Interviewer: The target is ferredoxin–NADP reductase from Oenococcus oeni.

Target sequence: MDNEIFDIAIIGAGPAGLFAQFYAGLRELKTALIEATPRIGGQITALYPEKTILDVAGFLGISGRDLVNELKLQTDLVDSKTFLNSEVTNLKKIASHFEIEINHHASFLAKSVIIASGNGSFSPRKIDVPGSSEAEQSGMLTYLLPGLSEVADKDFAVVGGGNTAVDYAVELIDHDCHVSLIHRRDNFRAMESSVTKLKNSRRTNFLTPMKITGLSPKKEKLEIELQSVPDGAVKRVSVDRLIGGFGFTASSRTINQWEEFPEQFNQGFLTNEAQMTSIAGIFAIGDASIYPGKSDLIATAFGEAPTAINQAVNYFDPDRGGPQHSTSLNKKEVFKHDRIKSRYNS

Starting minibinder: SEKVTIRIEGDSPEALEKALYEILERALYLGGEVYFEFEGNELWIEVEGLPKEALERIKELAEKIARETGVKVKIRIKEEK

This is the structural model for those sequences.
């Protein structure tokens, strides 16, 4: 985060922010996408990754997970930077730029800002046992699924008893992991079909009723100390990763501490038809924005994103000119992508 | 300070999701903090960081959602130590 100067900083990596990042790349802008959590996808994909979404144009139904994957494929086609685990803790104006403070420490500059963080922030509820801080700092304890492309045959533990933990375990099993599922009761309060799938899998090891009493990161593995709930017997297991699945906390309080804090109504930033907030050079899209006639839909956010990007360019570089029609964009690198070619030839 | 806990039960994931978003919107508008987790066909919600009067408004909203959509709710206001 050294004093780099971006054209646009985009705060929030939900569907709105991801599409804004892609569209800015089509305009050949230097962008930073900033996400407070360890992963992209926003609230809908975090809560309901398998739910079919019917009202996204161009898809005859698409799951939340698949929608995020398609948006990520788009962002991979453009040259942009993404900062995960990066909470924007302050925003202030410095001369003609904005300084964006990350995690109370690092900062960088942008010529304009797009707020796409929805109407609140999510954070997972965390475990607090001896060694949990060290385990988290090592990366062996997390609270969201990792990237799944290279996880086959790894040993995971998942702890929790609700849909979050069971859904994590199912996703890991579906990617050929071994999963030890840890819960203080024998009964899970989760979808019966998902629990049944886990019980029928050779890759699932149920460690119930047990609770975690300590964590010890070693060089290659995480050692988990367990205690049997009925009799207190101690057991130790060794895994590659532990994932906590305890649900989420949502809050809107961090943003209102920014030095450049745009006018809000009903926890949304008031915008005009250009998606500009009460502060020139700061825009809002998706559920972060509010204006007369607003519908809080992904489809609406996808229309708002190009408007905000083009109006940001008009703000900081009016001589650059307006957008071209999508069919007249000469982005030869985009058309060279093998997946785009194969769709036309399939 | 106090918190309200809400357990919502319904036969439809869509109904639970809609109830969650309505409660989230109101609670965050009032400046509160919301914890939630889906537990099978139930939704567990805790709202805190609000004065008692605002927590009562959240309780009233949950009761209204139950009347309008047919989901079942169990609501308690608890004092935090």
């Amino acid at each position: 985060m050294d004093n780099e100067i971006f054209d646009i900083a985009i705060i929030g990596a939900g569907p709105a922010g991801l599409f804004a990042q892609f569209y800015a790349g089509l305009r050949e802008l230097k962008t930073a996408l900033i996400e407070a959590t360890p992963r992209i996808g926003g609230q809908i994909t975090a809560l309901y990754p398998e739910k079919t979404i019917l009202d996204v144009a161009g898809f005859l139904g698409i799951s939340g997970r698949d929608l995020v994957n398609e948006l990520k494929l788009q962002t991979d086609l453009v040259d942009s930077k993404t900062f995960l685990n990066s909470e924007v803790t302050n925003l202030k104006k410095i001369a003609s730029h904005f300084e964006i403070e990350i995690n109370h420490h690092a900062s960088f500059l942008a010529k304009s800002v797009i707020i796409a963080s929805g109407n609140g922030s999510f954070s997972p509820r965390k475990i607090d046992v001896p060694g949990s801080s060290e385990a988290e700092q090592s990366g062996m304890l997390t609270y969201l699924l990792p990237g799944l492309s290279e996880v086959a045959d790894k040993d995971f533990a998942v702890v929790g008893g609700g849909n979050t933990a069971v859904d994590y375990a199912v996703e890991l099993i579906d990617h050929d992991c071994h999963v030890s599922l840890i819960h203080r009761r024998d009964n899970f309060r989760a979808m019966e079909s998902s629990v049944t799938k886990l019980k029928n899998s050779r890759r699932t090891n149920f460690l119930t009723p047990m609770k975690i009493t300590g964590l010890s990161p070693k060089k290659e593995k995480l050692e988990i100390e367990l205690q049997s709930v009925p009799d207190g017997a101690v057991k130790r297991v060794s895994v590659d990763r532990l994932i906590g699945g305890f649900g989420f906390t949502a809050s809107s309080r961090t943003i209102n501490q920014w030095e450049e804090f745009p006018e809000q109504f009903n926890q949304g930033f008031l915008t005009n038809e250009a998606q500009m907030t009460s502060i020139a050079g700061i825009f809002a899209i998706g559920d972060a924005s509010i204006y007369p006639g607003k519908s809080d839909l992904i489809a609406t956010a996808f229309g708002e994103a190009p408007t905000a990007i083009n109006q940001a360019v008009n703000y900081f570089d009016p001589d650059r000119g307006g957008p071209q029609h999508s069919t007249s964009l000469n982005k030869k690198e985009v058309f060279k992508h093998d997946r785009i070619k194969s769709r036309y030839n399939s | 300070s106090e918190k309200v806990t809400i357990r919502i039960e319904g036969d439809s994931p869509e109904a639970l999701e809609k109830a969650l978003y309505e409660i989230l919107e109101r609670a965050l508008y009032l400046g509160g903090e919301v914890y939630f987790e889906f537990e099978g066909n139930e939704l567990w919600i805790e709202v805190e960081g609000l004065p008692k009067e605002a927590l009562e408004r959240i309780k009233e909203l949950a009761e209204k959602i139950a009347r309008e959509t047919g989901v079942k709710v169990k609501i308690r206001i608890k004092e935090e130590k």

Designer: All structures and binding effects here are computed, and would need experiments to confirm them.

Interviewer: What do the binder substitutions G10A, E25W and L50V do?

Designer: Predicted affinity falls sharply, so the starting design remains the current lead. Binder E25, on helix 1, only grazes target N266, and loop residues G10 and L50 have no stable target contact. The variant cannot be placed reliably on the target, so contacts cannot explain the fall.

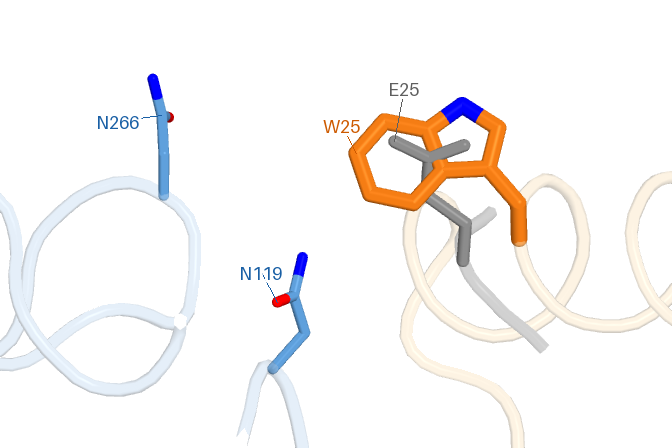
Binder E25W near target N119 and N266, with the old side chain gray, the new one orange and target residues blue. Throughout, dashed lines are the polar contacts of just the one model drawn; some don't hold up in repeat predictions, and the text doesn't count them.

Interviewer: And E25R with N41K and L50V?

Designer: Predicted affinity holds about level. Binder R25 forms a salt bridge with target D296, hydrogen-bonds to target N119 and the D287 backbone, and rests against target Q267. The binder's loop position 41 loses its faint touch on target M191. Arginine suits this polar patch chemically, but the variant is not kept.

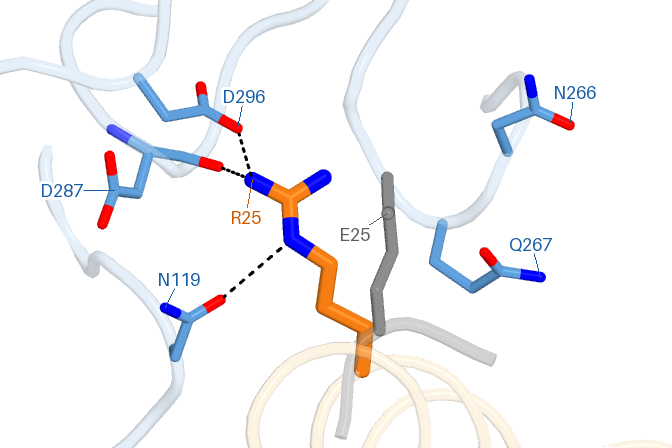
Binder E25R with target N119, N266, Q267, D287 and D296.

Interviewer: What if E25R comes with G31D?

Designer: Again, predicted affinity hardly moves, and the current lead stays. Binder R25 pairs with target D296, and the loop backbone at binder D31 hydrogen-bonds to target R253. Losses elsewhere may offset this, including the hydrogen bond from binder Y35 to the target F246 backbone.

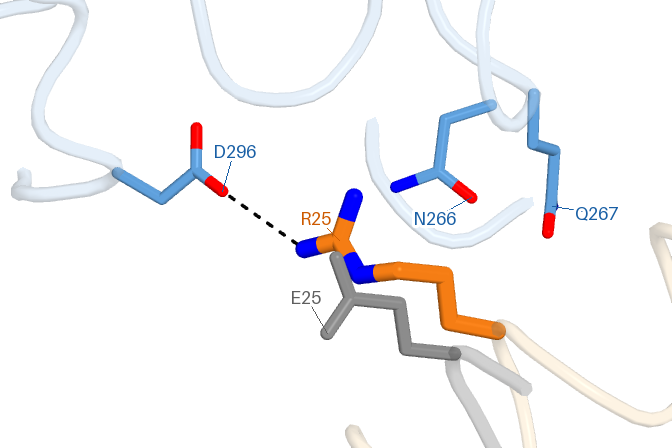
Binder E25R with target N266, Q267 and D296.

Interviewer: How about E25W, W44Y and A54V?

Designer: Predicted affinity rises, making this the current lead. Binder W25 now lies against target N119, offering a broad ring in place of a negative charge. Binder positions 44, on strand 3, and 54, on helix 2, have no stable target contact but might influence the fold. Since E25W also appears in the variant that falls sharply, its companions seem to matter.

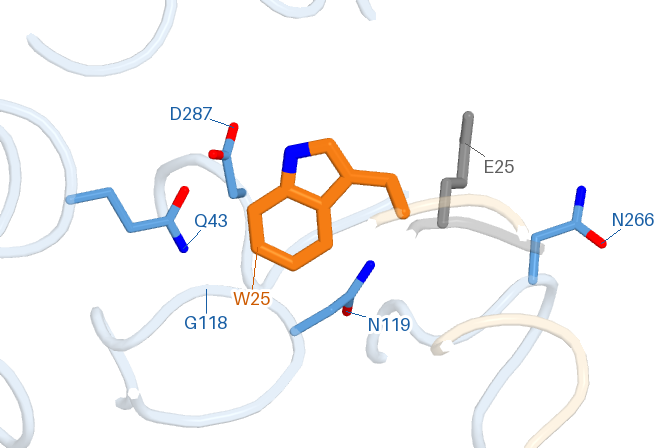
Binder E25W with target Q43, G118, N119, N266 and D287.

Interviewer: From there, what about G10A, Y21R and K59A?

Designer: Predicted affinity is essentially unchanged, so none is kept. On helix 1, binder Y21 rests against target Y48, whereas R21 only skims target N119 and Q267. The other substituted positions stay off the interface. Binder E14 gains a salt bridge to target K51 while binder E39 loses its own to target R189, possibly an even trade.

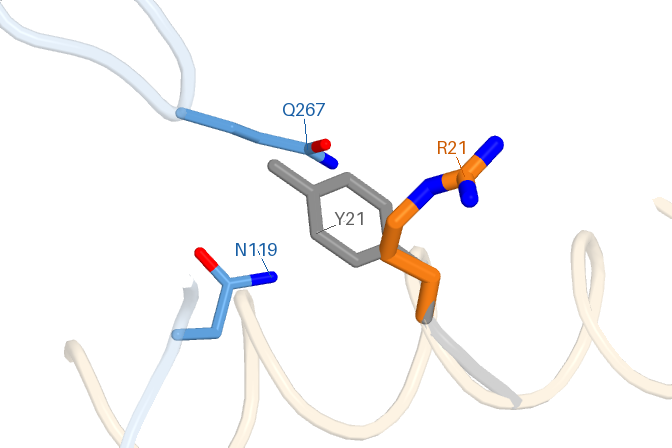
Binder Y21R near target N119 and Q267, with the old binder overlaid on the new pose.

Interviewer: And Y21W, L50V and V71I?

Designer: Predicted affinity falls, and the current lead stands. Binder position 21 exchanges target Y48 for N119, G120 and F122, while binder E33 loses its salt bridge to target R253. Neither loop substitution contacts the target, though either could disturb the binder's own packing. No single substitution can be blamed.

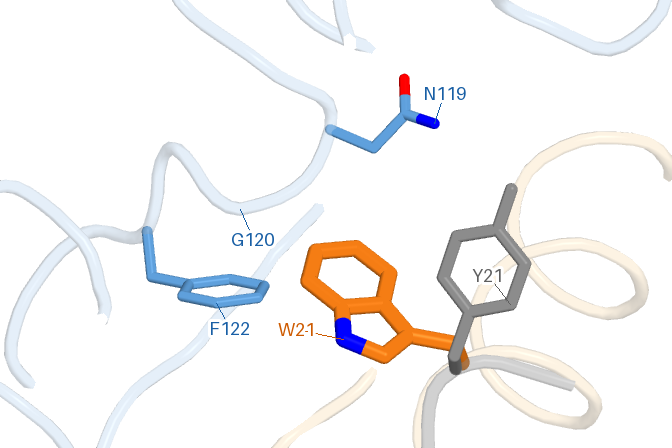
Binder Y21W near target N119, G120 and F122, with the old binder overlaid on the new pose.

Interviewer: What happens with W25Y and Y29G?

Designer: Predicted affinity rises slightly, and both carry forward. The smaller ring at binder position 25 only brushes target N119, and glycine at 29 removes helix 1's packing against target Q267. Binder E33 takes over from Y35 against target T249, but the contacts do not explain the gain.

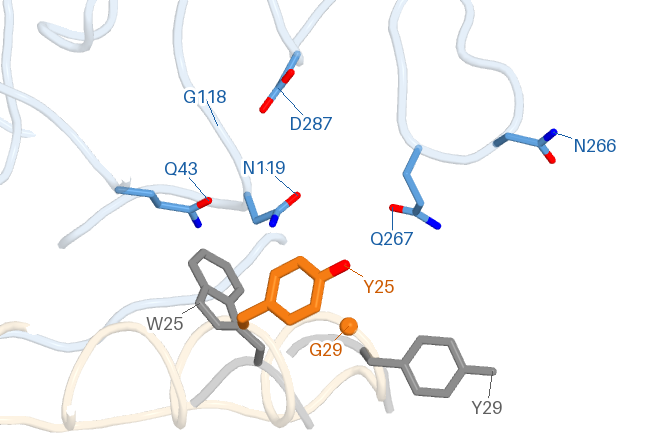
Binder W25Y and Y29G with target Q43, N119, N266, Q267 and D287.

Interviewer: What does N41K do alone?

Designer: It leaves predicted affinity about the same and is dropped. The longer lysine lets this binder loop lie against target M191, which asparagine barely reaches. Meanwhile, binder E46 loses its salt bridge to target R125, perhaps cancelling any benefit.

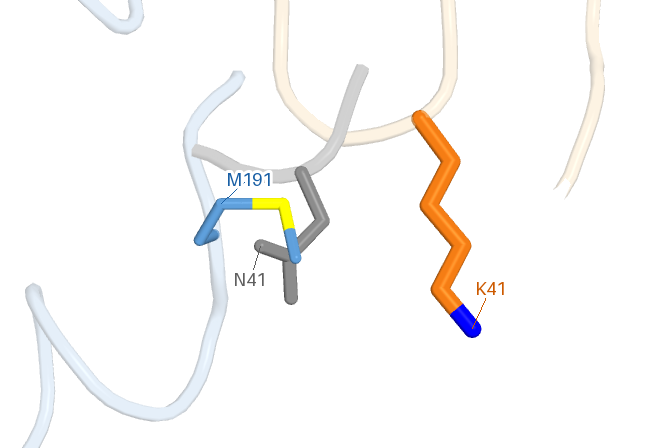
Binder N41K beside target M191.

Interviewer: And G10A alone?

Designer: Predicted affinity stays level, so glycine remains. Neither residue in this binder loop engages the target steadily. Elsewhere, binder Y21 gains contact with target F122, and binder G40 loses its backbone hydrogen bond to target R189.

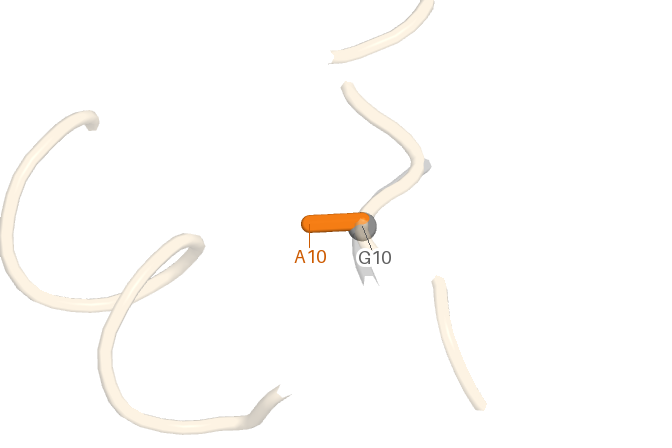
Binder G10A, with the old binder overlaid on the new pose and no target residue close enough to draw.

Interviewer: What about Y25R?

Designer: A slight rise in predicted affinity makes this the current lead. Where binder Y25 only grazes target N119, R25 settles against target Q267. A long, flexible side chain with a polar tip may fit these amide-bearing residues better.

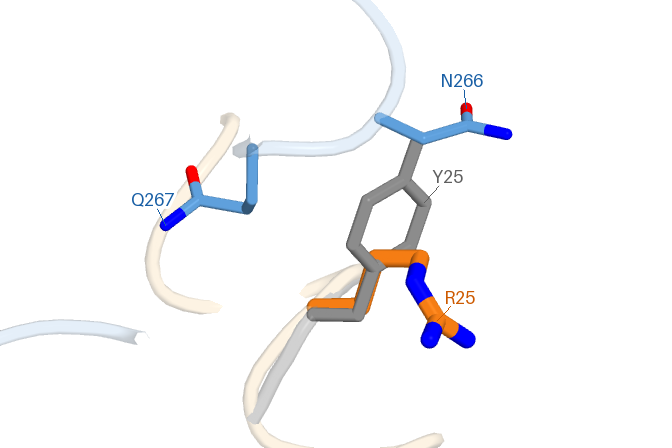
Binder Y25R near target N266 and Q267, with the old binder overlaid on the new pose.

Interviewer: How do G29Y, F36W and K59A fare?

Designer: Predicted affinity rises, and all three are kept. The restored binder Y29 meets target Q264 and Q267. On strand 2, binder W36 retains phenylalanine's contacts with target L47, F122 and F248, including the backbone hydrogen bond to F248, and extends to target T249 and A250. Binder A59, on helix 2, stays off the interface. Fuller aromatic packing is a plausible cause, though this variant does not separate the contributions.

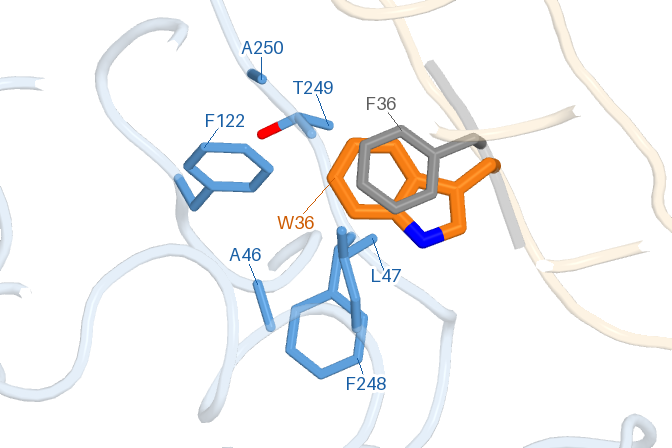
Binder F36W with target A46, L47, F122, F248, T249 and A250.

Interviewer: What about Y21W with V71I?

Designer: There is no real change in predicted affinity, and neither is adopted. Binder position 21 moves from target N119 to Q43 and Y48, while binder I71 makes no stable target contact. Binder R25 also loses a salt bridge to target D296.

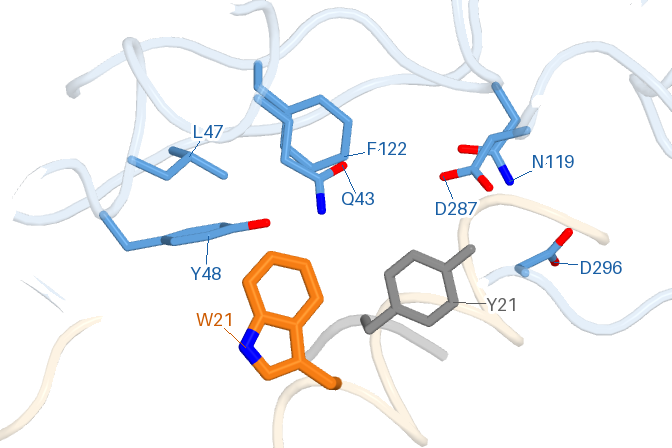
Binder Y21W with target Q43, L47, Y48, N119 and F122.

Interviewer: And G10A on this lead?

Designer: Predicted affinity is again flat, so it is left out. The position still has no lasting target contact, and binder G40 again loses its backbone bond to target R189 amid other shifts.

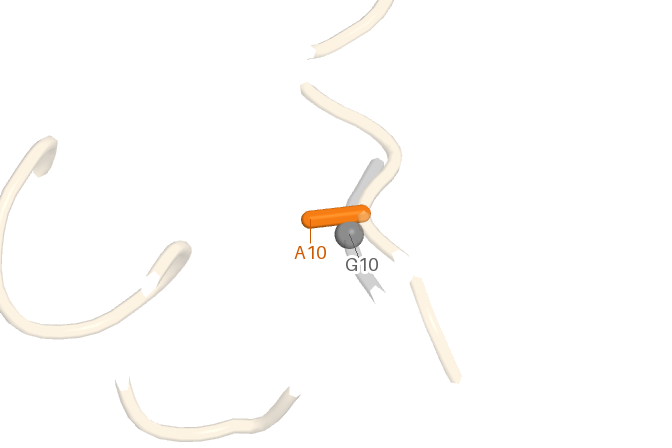
Binder G10A, with no target residue close enough to draw.

Interviewer: What does W36L do?

Designer: Predicted affinity falls, so tryptophan stays. Binder L36 keeps the backbone hydrogen bond to target F248 and still touches target F122, but loses the packing against target L47, F248, T249 and A250. This suggests that being hydrophobic is not enough here: the side chain also needs the breadth to cover the patch.

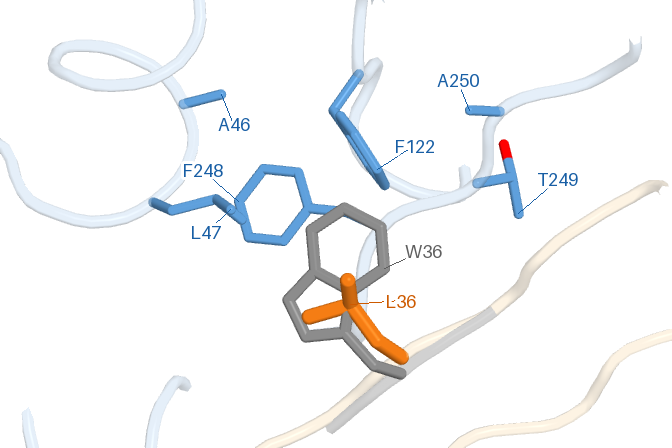
Binder W36L with target A46, L47, F122, F248, T249 and A250.

Interviewer: And Y21W by itself?

Designer: Predicted affinity rises slightly, and this becomes the current lead. Binder position 21 trades the polar target N119 for F122, plausibly a better partner for a large aromatic ring. Both earlier variants containing W21 also carry V71I, which may mask a small benefit.

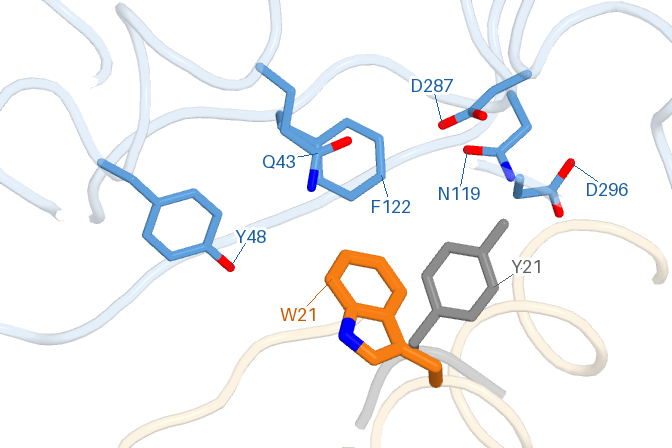
Binder Y21W with target Q43, Y48, N119, F122, D287 and D296.

Interviewer: What about W21F?

Designer: Predicted affinity is about the same, and W21 is retained. Binder F21 leans on target Q43 instead of F122, while binder E17 gains a salt bridge to target K51. The ring's contact with target F122 therefore seems replaceable.

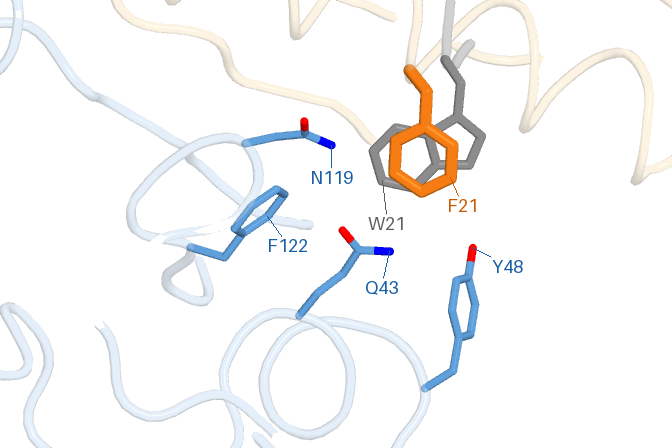
Binder W21F with target Q43, Y48, N119 and F122.

Interviewer: Which design comes out best overall?

Designer: The one carrying Y21W, E25R, F36W, W44Y, A54V and K59A. Its predicted affinity is far above the starting design's, with moderate confidence in the modelled interface.

Final minibinder: SEKVTIRIEGDSPEALEKALWEILRRALYLGGEVYWEFEGNELYIEVEGLPKEVLERIAELAEKIARETGVKVKIRIKEEK

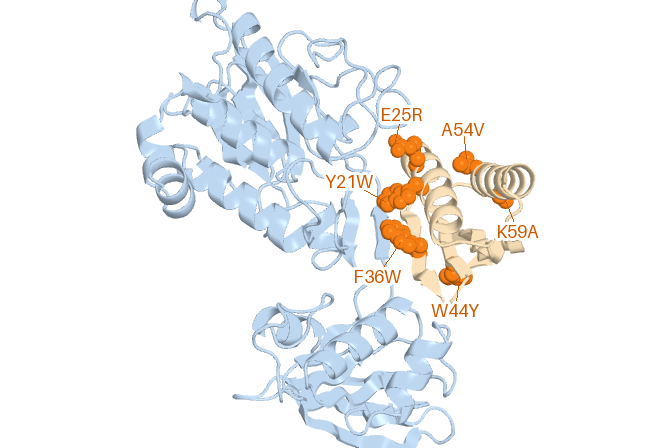
The final complex, with the target pale blue, the binder pale orange and side chains that differ from the start as orange spheres.

Interviewer: So what does this target want from a binder?

Designer: The predictions favor an interface built on binder strand 2, where V34, W36 and F38 form backbone hydrogen bonds with target A250, F248 and N163, respectively. The clearest side-chain preference is a large aromatic at binder position 36, covering target F122 and F248 through A250. Beside it, binder Y35 lies against target R125 and F246, while the acidic binder residues E39 and E46 pair with target R189 and R125, though no variant substitutes those three positions.

On helix 1, binder W21 and L24 add hydrophobic contact with target F122, binder L28 meets target A250 and S251, and binder Y29 meets target N266 and Q267. The predictions slightly favor tryptophan over tyrosine at binder position 21, with phenylalanine about as good as tryptophan. They also slightly favor arginine over tyrosine at 25, although its salt bridge to target D296 comes and goes and is not a steady part of the final interface.

They argue against shrinking binder position 36 to leucine, and give no reason to add the loop substitutions G10A, N41K, L50V or V71I, none of which appears in a variant with higher predicted affinity.